Mutations in an antibody fragment designed against a pentapeptide repeat protein

The starting design was an antibody Fv whose heavy and light loops lay across loops and short helices of the target, a pentapeptide repeat-containing protein from Gammaproteobacteria. All structures and outcomes described here are model predictions, plausible but untested by experiment.

Target sequence: MSLRFPDDPLYQLIRDEKIKEFNQQRESVDSIDFHECDFRGLDLRGLNADGINFDGCYFRATDLRGIDFSKASLDGASLASAQISGCFFPKNINALEVYVSVEKGIRMRGR

Starting design: VH: EVQLVQSGAEVKKPGASVKVSCKASGYTFTYSLMYWVRQAPGQGLEWIGEIAPKRGIKNFNEKFKSRATLTVDTSTSTAYLELSSLRSEDTAVYYCARYGPDVYWGQGTLVTVSS VL: DIQMTQSPSSLSASVGDRVTITCKASQNVYSALAWFQQKPGKAPKGLIYSASSLESGVPSRFSGSGSGTDFTLTISSLQPEDFATYYCQQSEYSTITFGQGTKVEIK

The two are predicted to dock like this:
Amino acid sequence: MSLRFPDDPLYQLIRDEKIKEFNQQRESVDSIDFHECDFRGLDLRGLNADGINFDGCYFRATDLRGIDFSKASLDGASLASAQISGCFFPKNINALEVYVSVEKGIRMRGR
Amino acid sequence: EVQLVQSGAEVKKPGASVKVSCKASGYTFTYSLMYWVRQAPGQGLEWIGEIAPKRGIKNFNEKFKSRATLTVDTSTSTAYLELSSLRSEDTAVYYCARYGPDVYWGQGTLVTVSS
Amino acid sequence: DIQMTQSPSSLSASVGDRVTITCKASQNVYSALAWFQQKPGKAPKGLIYSASSLESGVPSRFSGSGSGTDFTLTISSLQPEDFATYYCQQSEYSTITFGQGTKVEIK
Repeated sequence: MSLRFPDDPLYQLIRDEKIKEFNQQRESVDSIDFHECDFRGLDLRGLNADGINFDGCYFRATDLRGIDFSKASLDGASLASAQISGCFFPKNINALEVYVSVEKGIRMRGR
Repeated sequence: EVQLVQSGAEVKKPGASVKVSCKASGYTFTYSLMYWVRQAPGQGLEWIGEIAPKRGIKNFNEKFKSRATLTVDTSTSTAYLELSSLRSEDTAVYYCARYGPDVYWGQGTLVTVSS
Repeated sequence: DIQMTQSPSSLSASVGDRVTITCKASQNVYSALAWFQQKPGKAPKGLIYSASSLESGVPSRFSGSGSGTDFTLTISSLQPEDFATYYCQQSEYSTITFGQGTKVEIK
């Protein structure tokens, strides 16, 4: 994987599962680019995903329940065995792409 | 420093079960996937499965899914692999490993299954 | 399941030699490819993650390259402590799989 573990303080808050702190601190930045970052195995429930670039991210075995990704990007992200009930996904990602990614780990194609 | 310390060697008869423990220290146990891998004598590495400790989300190699159980005890930072219905071909060294950019392995637990 | 095929299965080389080990995936694994070293009687040790990134503390004589289905581990100048078996591993898909291993023997 070309997966990243950047030294970005915002990314590190998510790695530490400090989701409320992340949601507060992100308000002071214009854009958040987490492309190709590794999030596997984390509990991300409650994350504010608006405007975040998650392209190519790896969410293997991640708890994503209830997250609204409709204003994020997820092109090429992998959801292998992630928990996704209650998520909204960006309009450019077909529901079958989501299903197959959860079941097989295949990266989602955006249109 | 990250350390994974596994339980001692086991000798079992066919049809029995074994439970291998893996006690973690030196990192926040709930923030990393724990892998389980085995290696039969003279053979390569075989992935058994993984567990995300905080939520208990699991993935298994289909070969083991019906016989393997992965659990954790977060209060003791310990992961467990239980393998049931043992056969002679299950004789192997069993490893736990913590996922990350730097992967850390336990020392291994030899499980011998013999009549 | 994704099969990972390593070549060669074993090799003998002298100290100072450049050693190349290949790993071929049966399907596209992008860059979700790791390399591990295992010495006799020891647990495996991580070398390379994400196809080409060195783990902390790994000597710079080790390098990884490739993407998709074809990957290479290179040891630029073999040292006596590099006697070991090397495994590739893919983690792109739900089932993680290893190559069968390549045993490197020092002449």

Numbering runs sequentially along each chain. Binder residues are labelled heavy or light, and all others belong to the target. The heavy loops ran from D16 and E17, across R40, to R60 and D63, while the third light loop met R60 and the stretch from E103 to R107.

The first design combined heavy K54F and heavy N59S. The lysine had formed salt bridges with E17 and D43, and the asparagine a hydrogen bond with S81. Judged against the starting design, its predicted hold was far looser. No reliable pose emerged. Removing a positive charge from an acidic patch may have contributed, and neither mutation was kept.

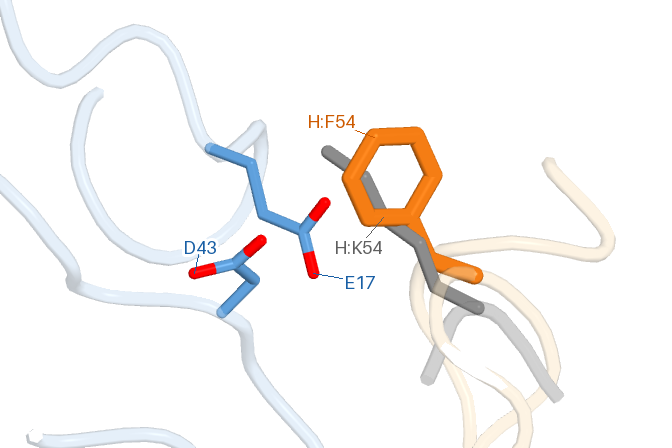
Heavy K54F beside target E17 and D43, with the old side chain gray, the new one orange and target residues blue. The close-ups each come from a single predicted structure, whose polar contacts are dashed; the description keeps to bonds found in a majority of the models.

Heavy I57A and heavy Y99Q replaced an isoleucine resting on A61, D63 and Q83 and a tyrosine hydrogen-bonded to D38 and R40. The pair pushed predicted binding downward. Alanine reached only Q83 and glutamine only R40, so lost packing was a plausible cause.

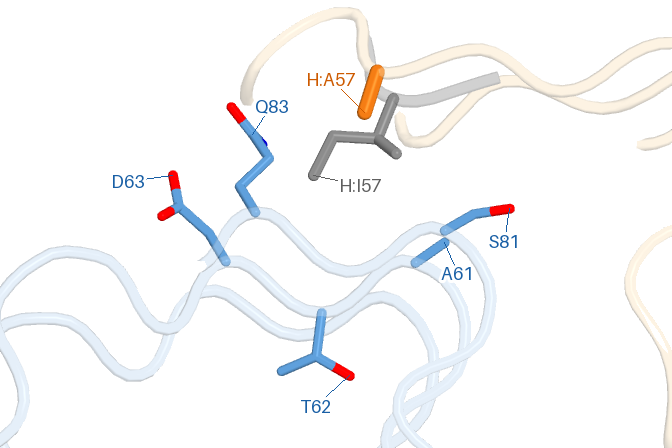
Heavy I57A near target A61, D63 and Q83.

Heavy K54L, on its own, removed the lysine that bridged E17 and D43. It was likely a setback, and the model could not place the binder confidently. Leucine, like phenylalanine, is uncharged, which suggested that this acidic patch needed a positive partner.

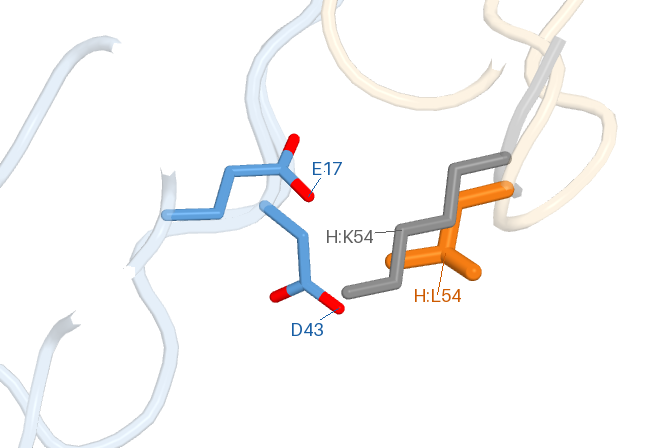
Heavy K54L beside target E17 and D43.

Heavy P101R and light I96P altered residues lying against F5 and R60, respectively. Predicted binding afterwards was weaker. Both contacts survived, but heavy Y99 lost its hydrogen bonds. Moving proline out of one loop and into another may have disturbed their shapes.

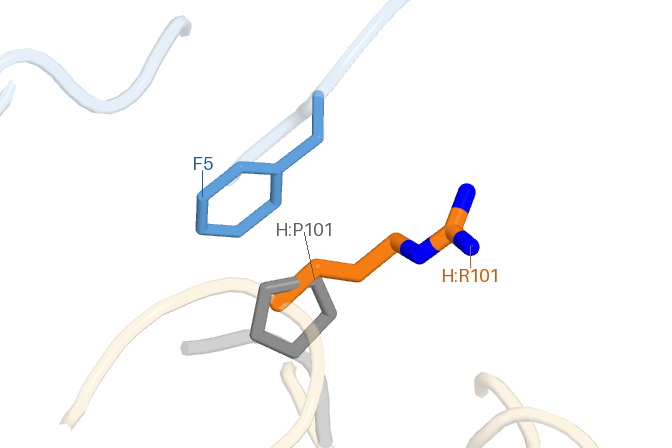
Heavy P101R next to target F5.

The next design carried heavy R55S and light S94V. The arginine had paired with D63 but lay near R45 and R65, and the serine had hydrogen-bonded to R60, E103 and K104. Predicted affinity rose, making this the best design so far. Heavy S55 still touched D63, while light V94 kept the backbone bond to R60 and packed against K104. Relief of charge repulsion, added nonpolar contact or both could have been responsible.

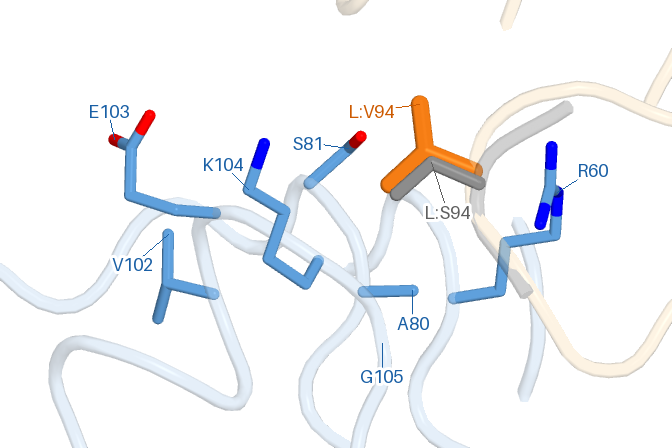
Light S94V among target R60, E103 and K104.

Heavy Y35K and light E92R changed a tyrosine hydrogen-bonded to R40 and a glutamate paired with R107. Against the best design so far, the modelled hold was much looser, with no dependable pose. Each mutation put a positive charge where a target arginine had been bound, making repulsion a likely reason.

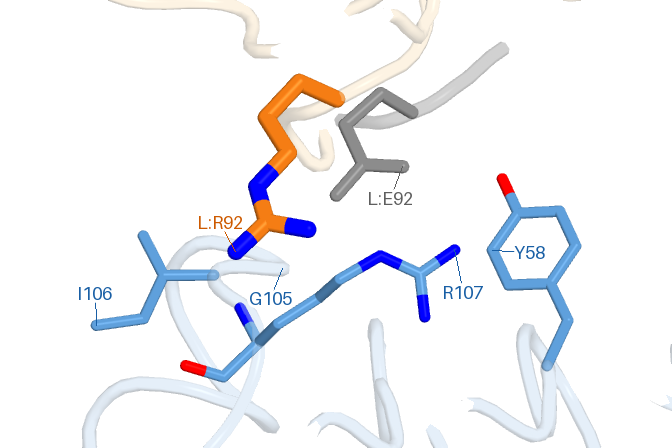
Light E92R near target Y58 and R107.

Heavy L33Q exchanged a leucine that rested on R40 and G41. It moved predicted binding downward. Glutamine touched the same residues, although heavy K54 lost its salt bridge to D43. A polar amide may have suited this surface less well than a hydrocarbon side chain.

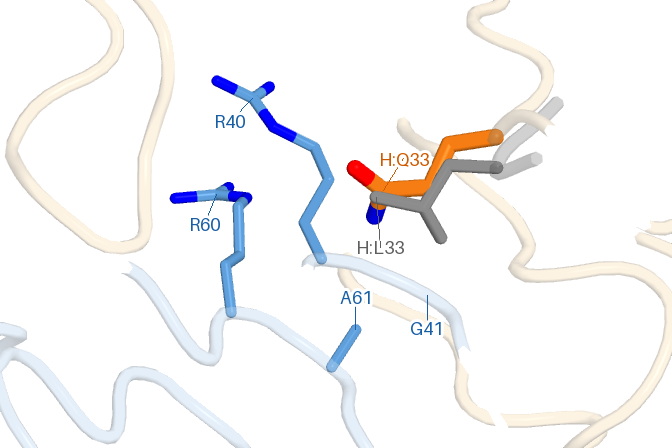
Heavy L33Q against target R40 and G41.

Heavy Y31V replaced a tyrosine that by then hydrogen-bonded to R15 and lay against R15 and D16. It was likely a large improvement, and became the best design so far. Valine packed on D16 and E17, where a compact, branched side chain apparently fitted better than a ring. The bridge from heavy K54 to D43 vanished here too, so it seemed dispensable.

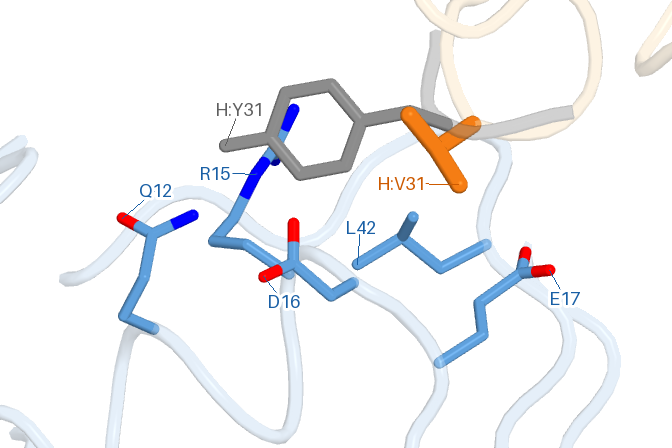
Heavy Y31V beside target R15, D16 and E17.

Heavy V31Y and light V94G removed the valines, one touching D16 and E17, the other A80 and K104. Computed binding was far weaker. Tyrosine reached only D16, and glycine retained only the backbone bond to R60. Undoing the previous gain could have explained the decline, leaving the cost of glycine uncertain.

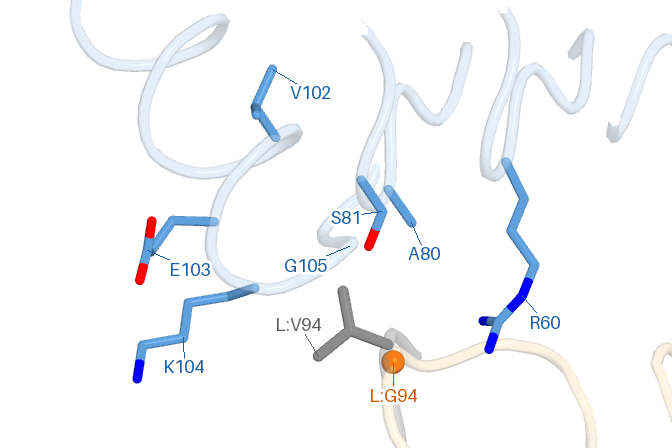
Light V94G among target R60, A80 and K104.

Heavy Y99F deleted the hydroxyl that bonded to D38 and R40. Predicted affinity held roughly steady, and the tyrosine was retained. Phenylalanine only grazed R40, implying that those hydrogen bonds contributed little, here and perhaps in the earlier designs that lost them.

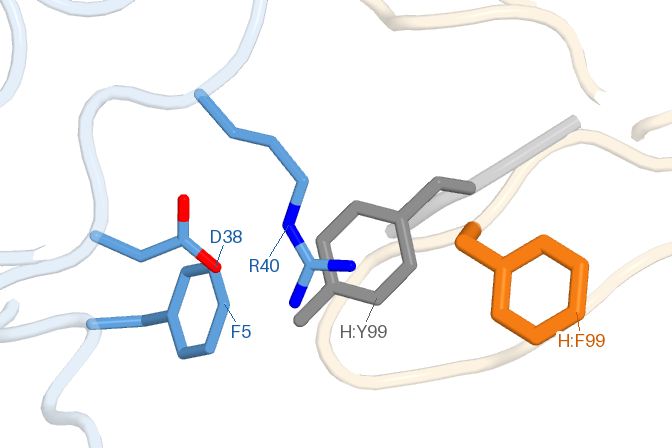
Heavy Y99F near target F5, D38 and R40.

Heavy A52G and light I96T shortened side chains that lay on G41 and R60. The predicted hold was looser than that of the best design so far. Threonine hydrogen-bonded to R60, but glycine scarcely reached G41, and contacts with D63, S81 and K104 were lost elsewhere. The new bond apparently did not repay the poorer fit.

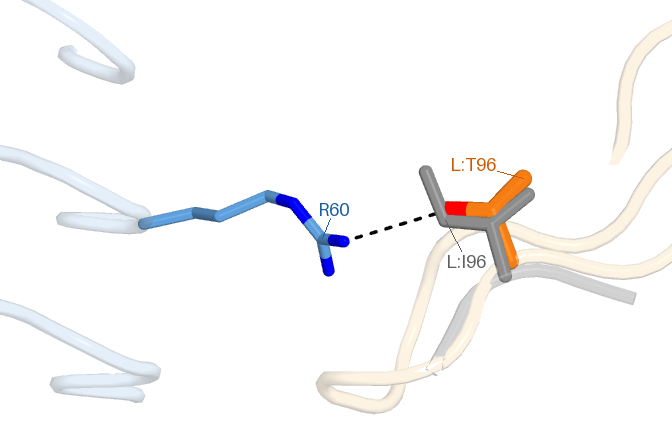
Light I96T next to target R60.

Heavy V31M and light Y30I changed the valine on D16 and E17 and a tyrosine lying against R107. Together they drove computed binding sharply downward. Isoleucine still met R107, whereas methionine contacted R15 and D16 and missed E17. Like tyrosine, it may have been too long for the site.

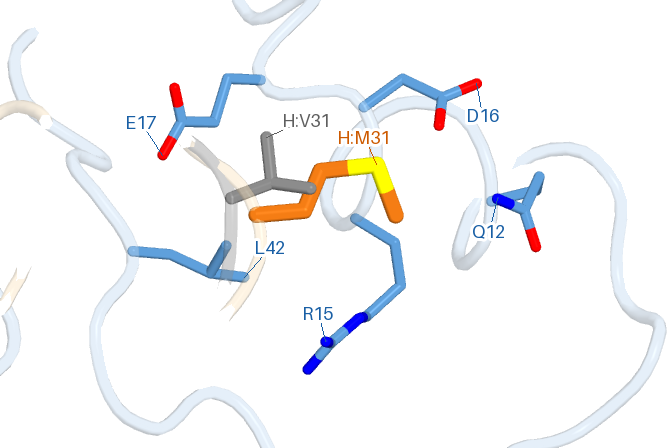
Heavy V31M beside target R15, D16 and E17.

Heavy V31G and light I96L altered the same valine and the isoleucine against R60. The combination was likely a major setback. Leucine preserved the R60 contact, but glycine merely brushed R15 and L42. Heavy position 31 thus seemed to need some bulk, although leucine might have shared the blame.

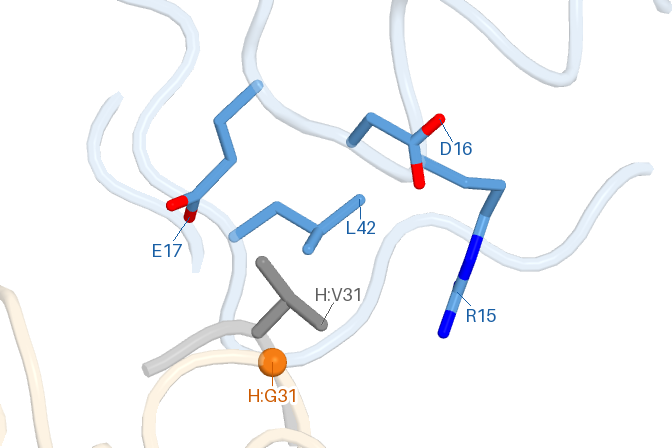
Heavy V31G near target R15, D16, E17 and L42.

Heavy L33N and heavy I57Y replaced a leucine covering R40, G41 and A61 and an isoleucine covering A61 to D63 and Q83. Predicted binding was much weaker. The pose shifted, leaving asparagine on A61 and tyrosine on S81, while heavy Y35 traded R40 for R60. These aliphatic residues had probably helped seat the heavy chain.

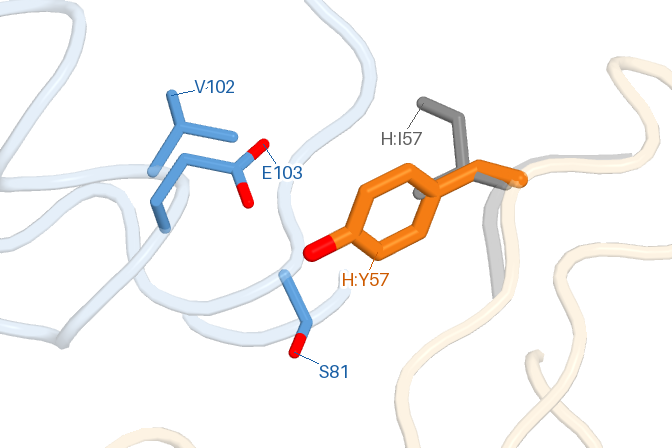
Heavy I57Y near target S81, V102 and E103, with the old binder laid onto the new pose.

Light Y30N and light S91D changed the tyrosine against R107 and a serine whose backbone bonded to Y58. Expected affinity rose, and this became the best design so far. Asparagine hardly touched R107, but aspartate added a salt bridge with R40 and a side-chain hydrogen bond to Y58. Charge pairing was the likelier source of the gain, though neither mutation was tested alone.

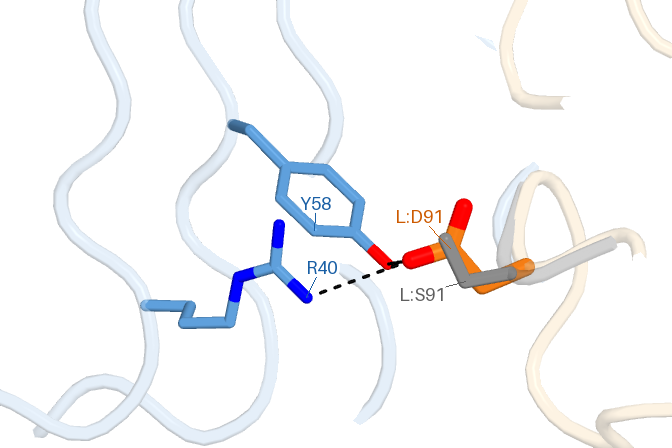
Light S91D beside target R40 and Y58.

Heavy P101R and light V94K replaced the proline on F5 and the valine against A80, E103 and K104. The modelled hold was about as firm as before, and neither was adopted. Arginine still met F5, and lysine packed on S81 and K104 with the backbone bonds intact. This hinted that light I96P had caused the earlier decline seen with heavy P101R.

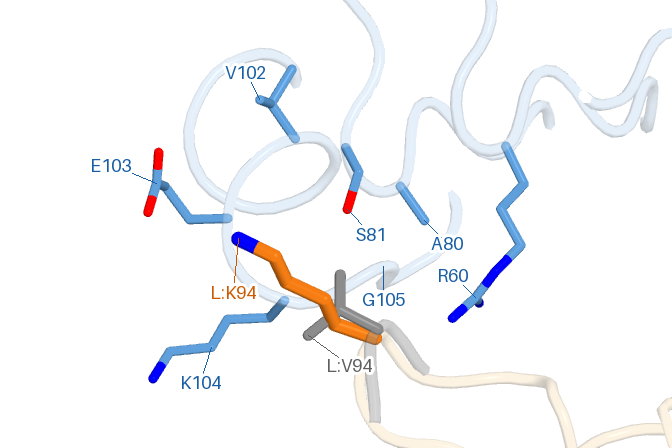
Light V94K among target R60, S81 and K104.

The best design overall carried heavy Y31V and R55S with light Y30N, S91D and S94V. It had a confidently modelled interface and was predicted to bind far better than the starting design.

Final design: VH: EVQLVQSGAEVKKPGASVKVSCKASGYTFTVSLMYWVRQAPGQGLEWIGEIAPKSGIKNFNEKFKSRATLTVDTSTSTAYLELSSLRSEDTAVYYCARYGPDVYWGQGTLVTVSS VL: DIQMTQSPSSLSASVGDRVTITCKASQNVNSALAWFQQKPGKAPKGLIYSASSLESGVPSRFSGSGSGTDFTLTISSLQPEDFATYYCQQDEYVTITFGQGTKVEIK

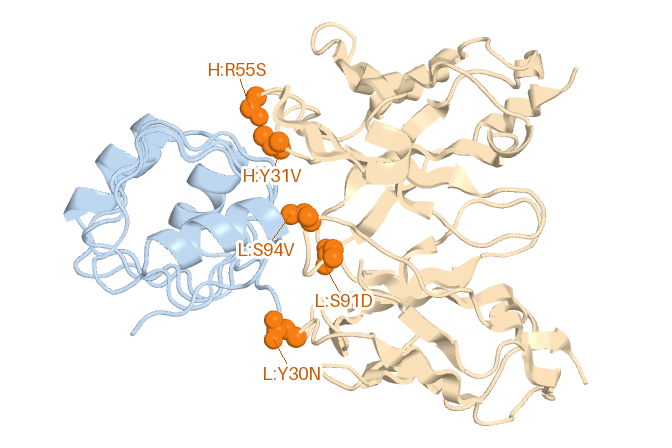
The final complex, with the target pale blue, the binder pale orange and side chains that differ from the start as orange spheres.

The predictions favored a binder that complemented the target's charges. Lysine at heavy 54 faced E17, while acids at heavy 50, light 91 and light 92 met R60, R40 and R107. Between these pairs they favored aliphatic packing, most clearly valine at heavy 31 against D16 and E17, and leucine at heavy 33 over R40 and G41. Isoleucines at heavy 57 and light 96 were also best retained. Light 94 bonded to R60 and K104 through its backbone and accepted valine or lysine, and the hydroxyl at heavy 99 was optional. The predictions argued against uncharged replacements at heavy 54 and polar ones at heavy 33. On evidence partly or wholly from paired mutations, they also disfavored large side chains or glycine at heavy 31, and positive charges at heavy 35, heavy 55 and light 92, close to the target's arginines.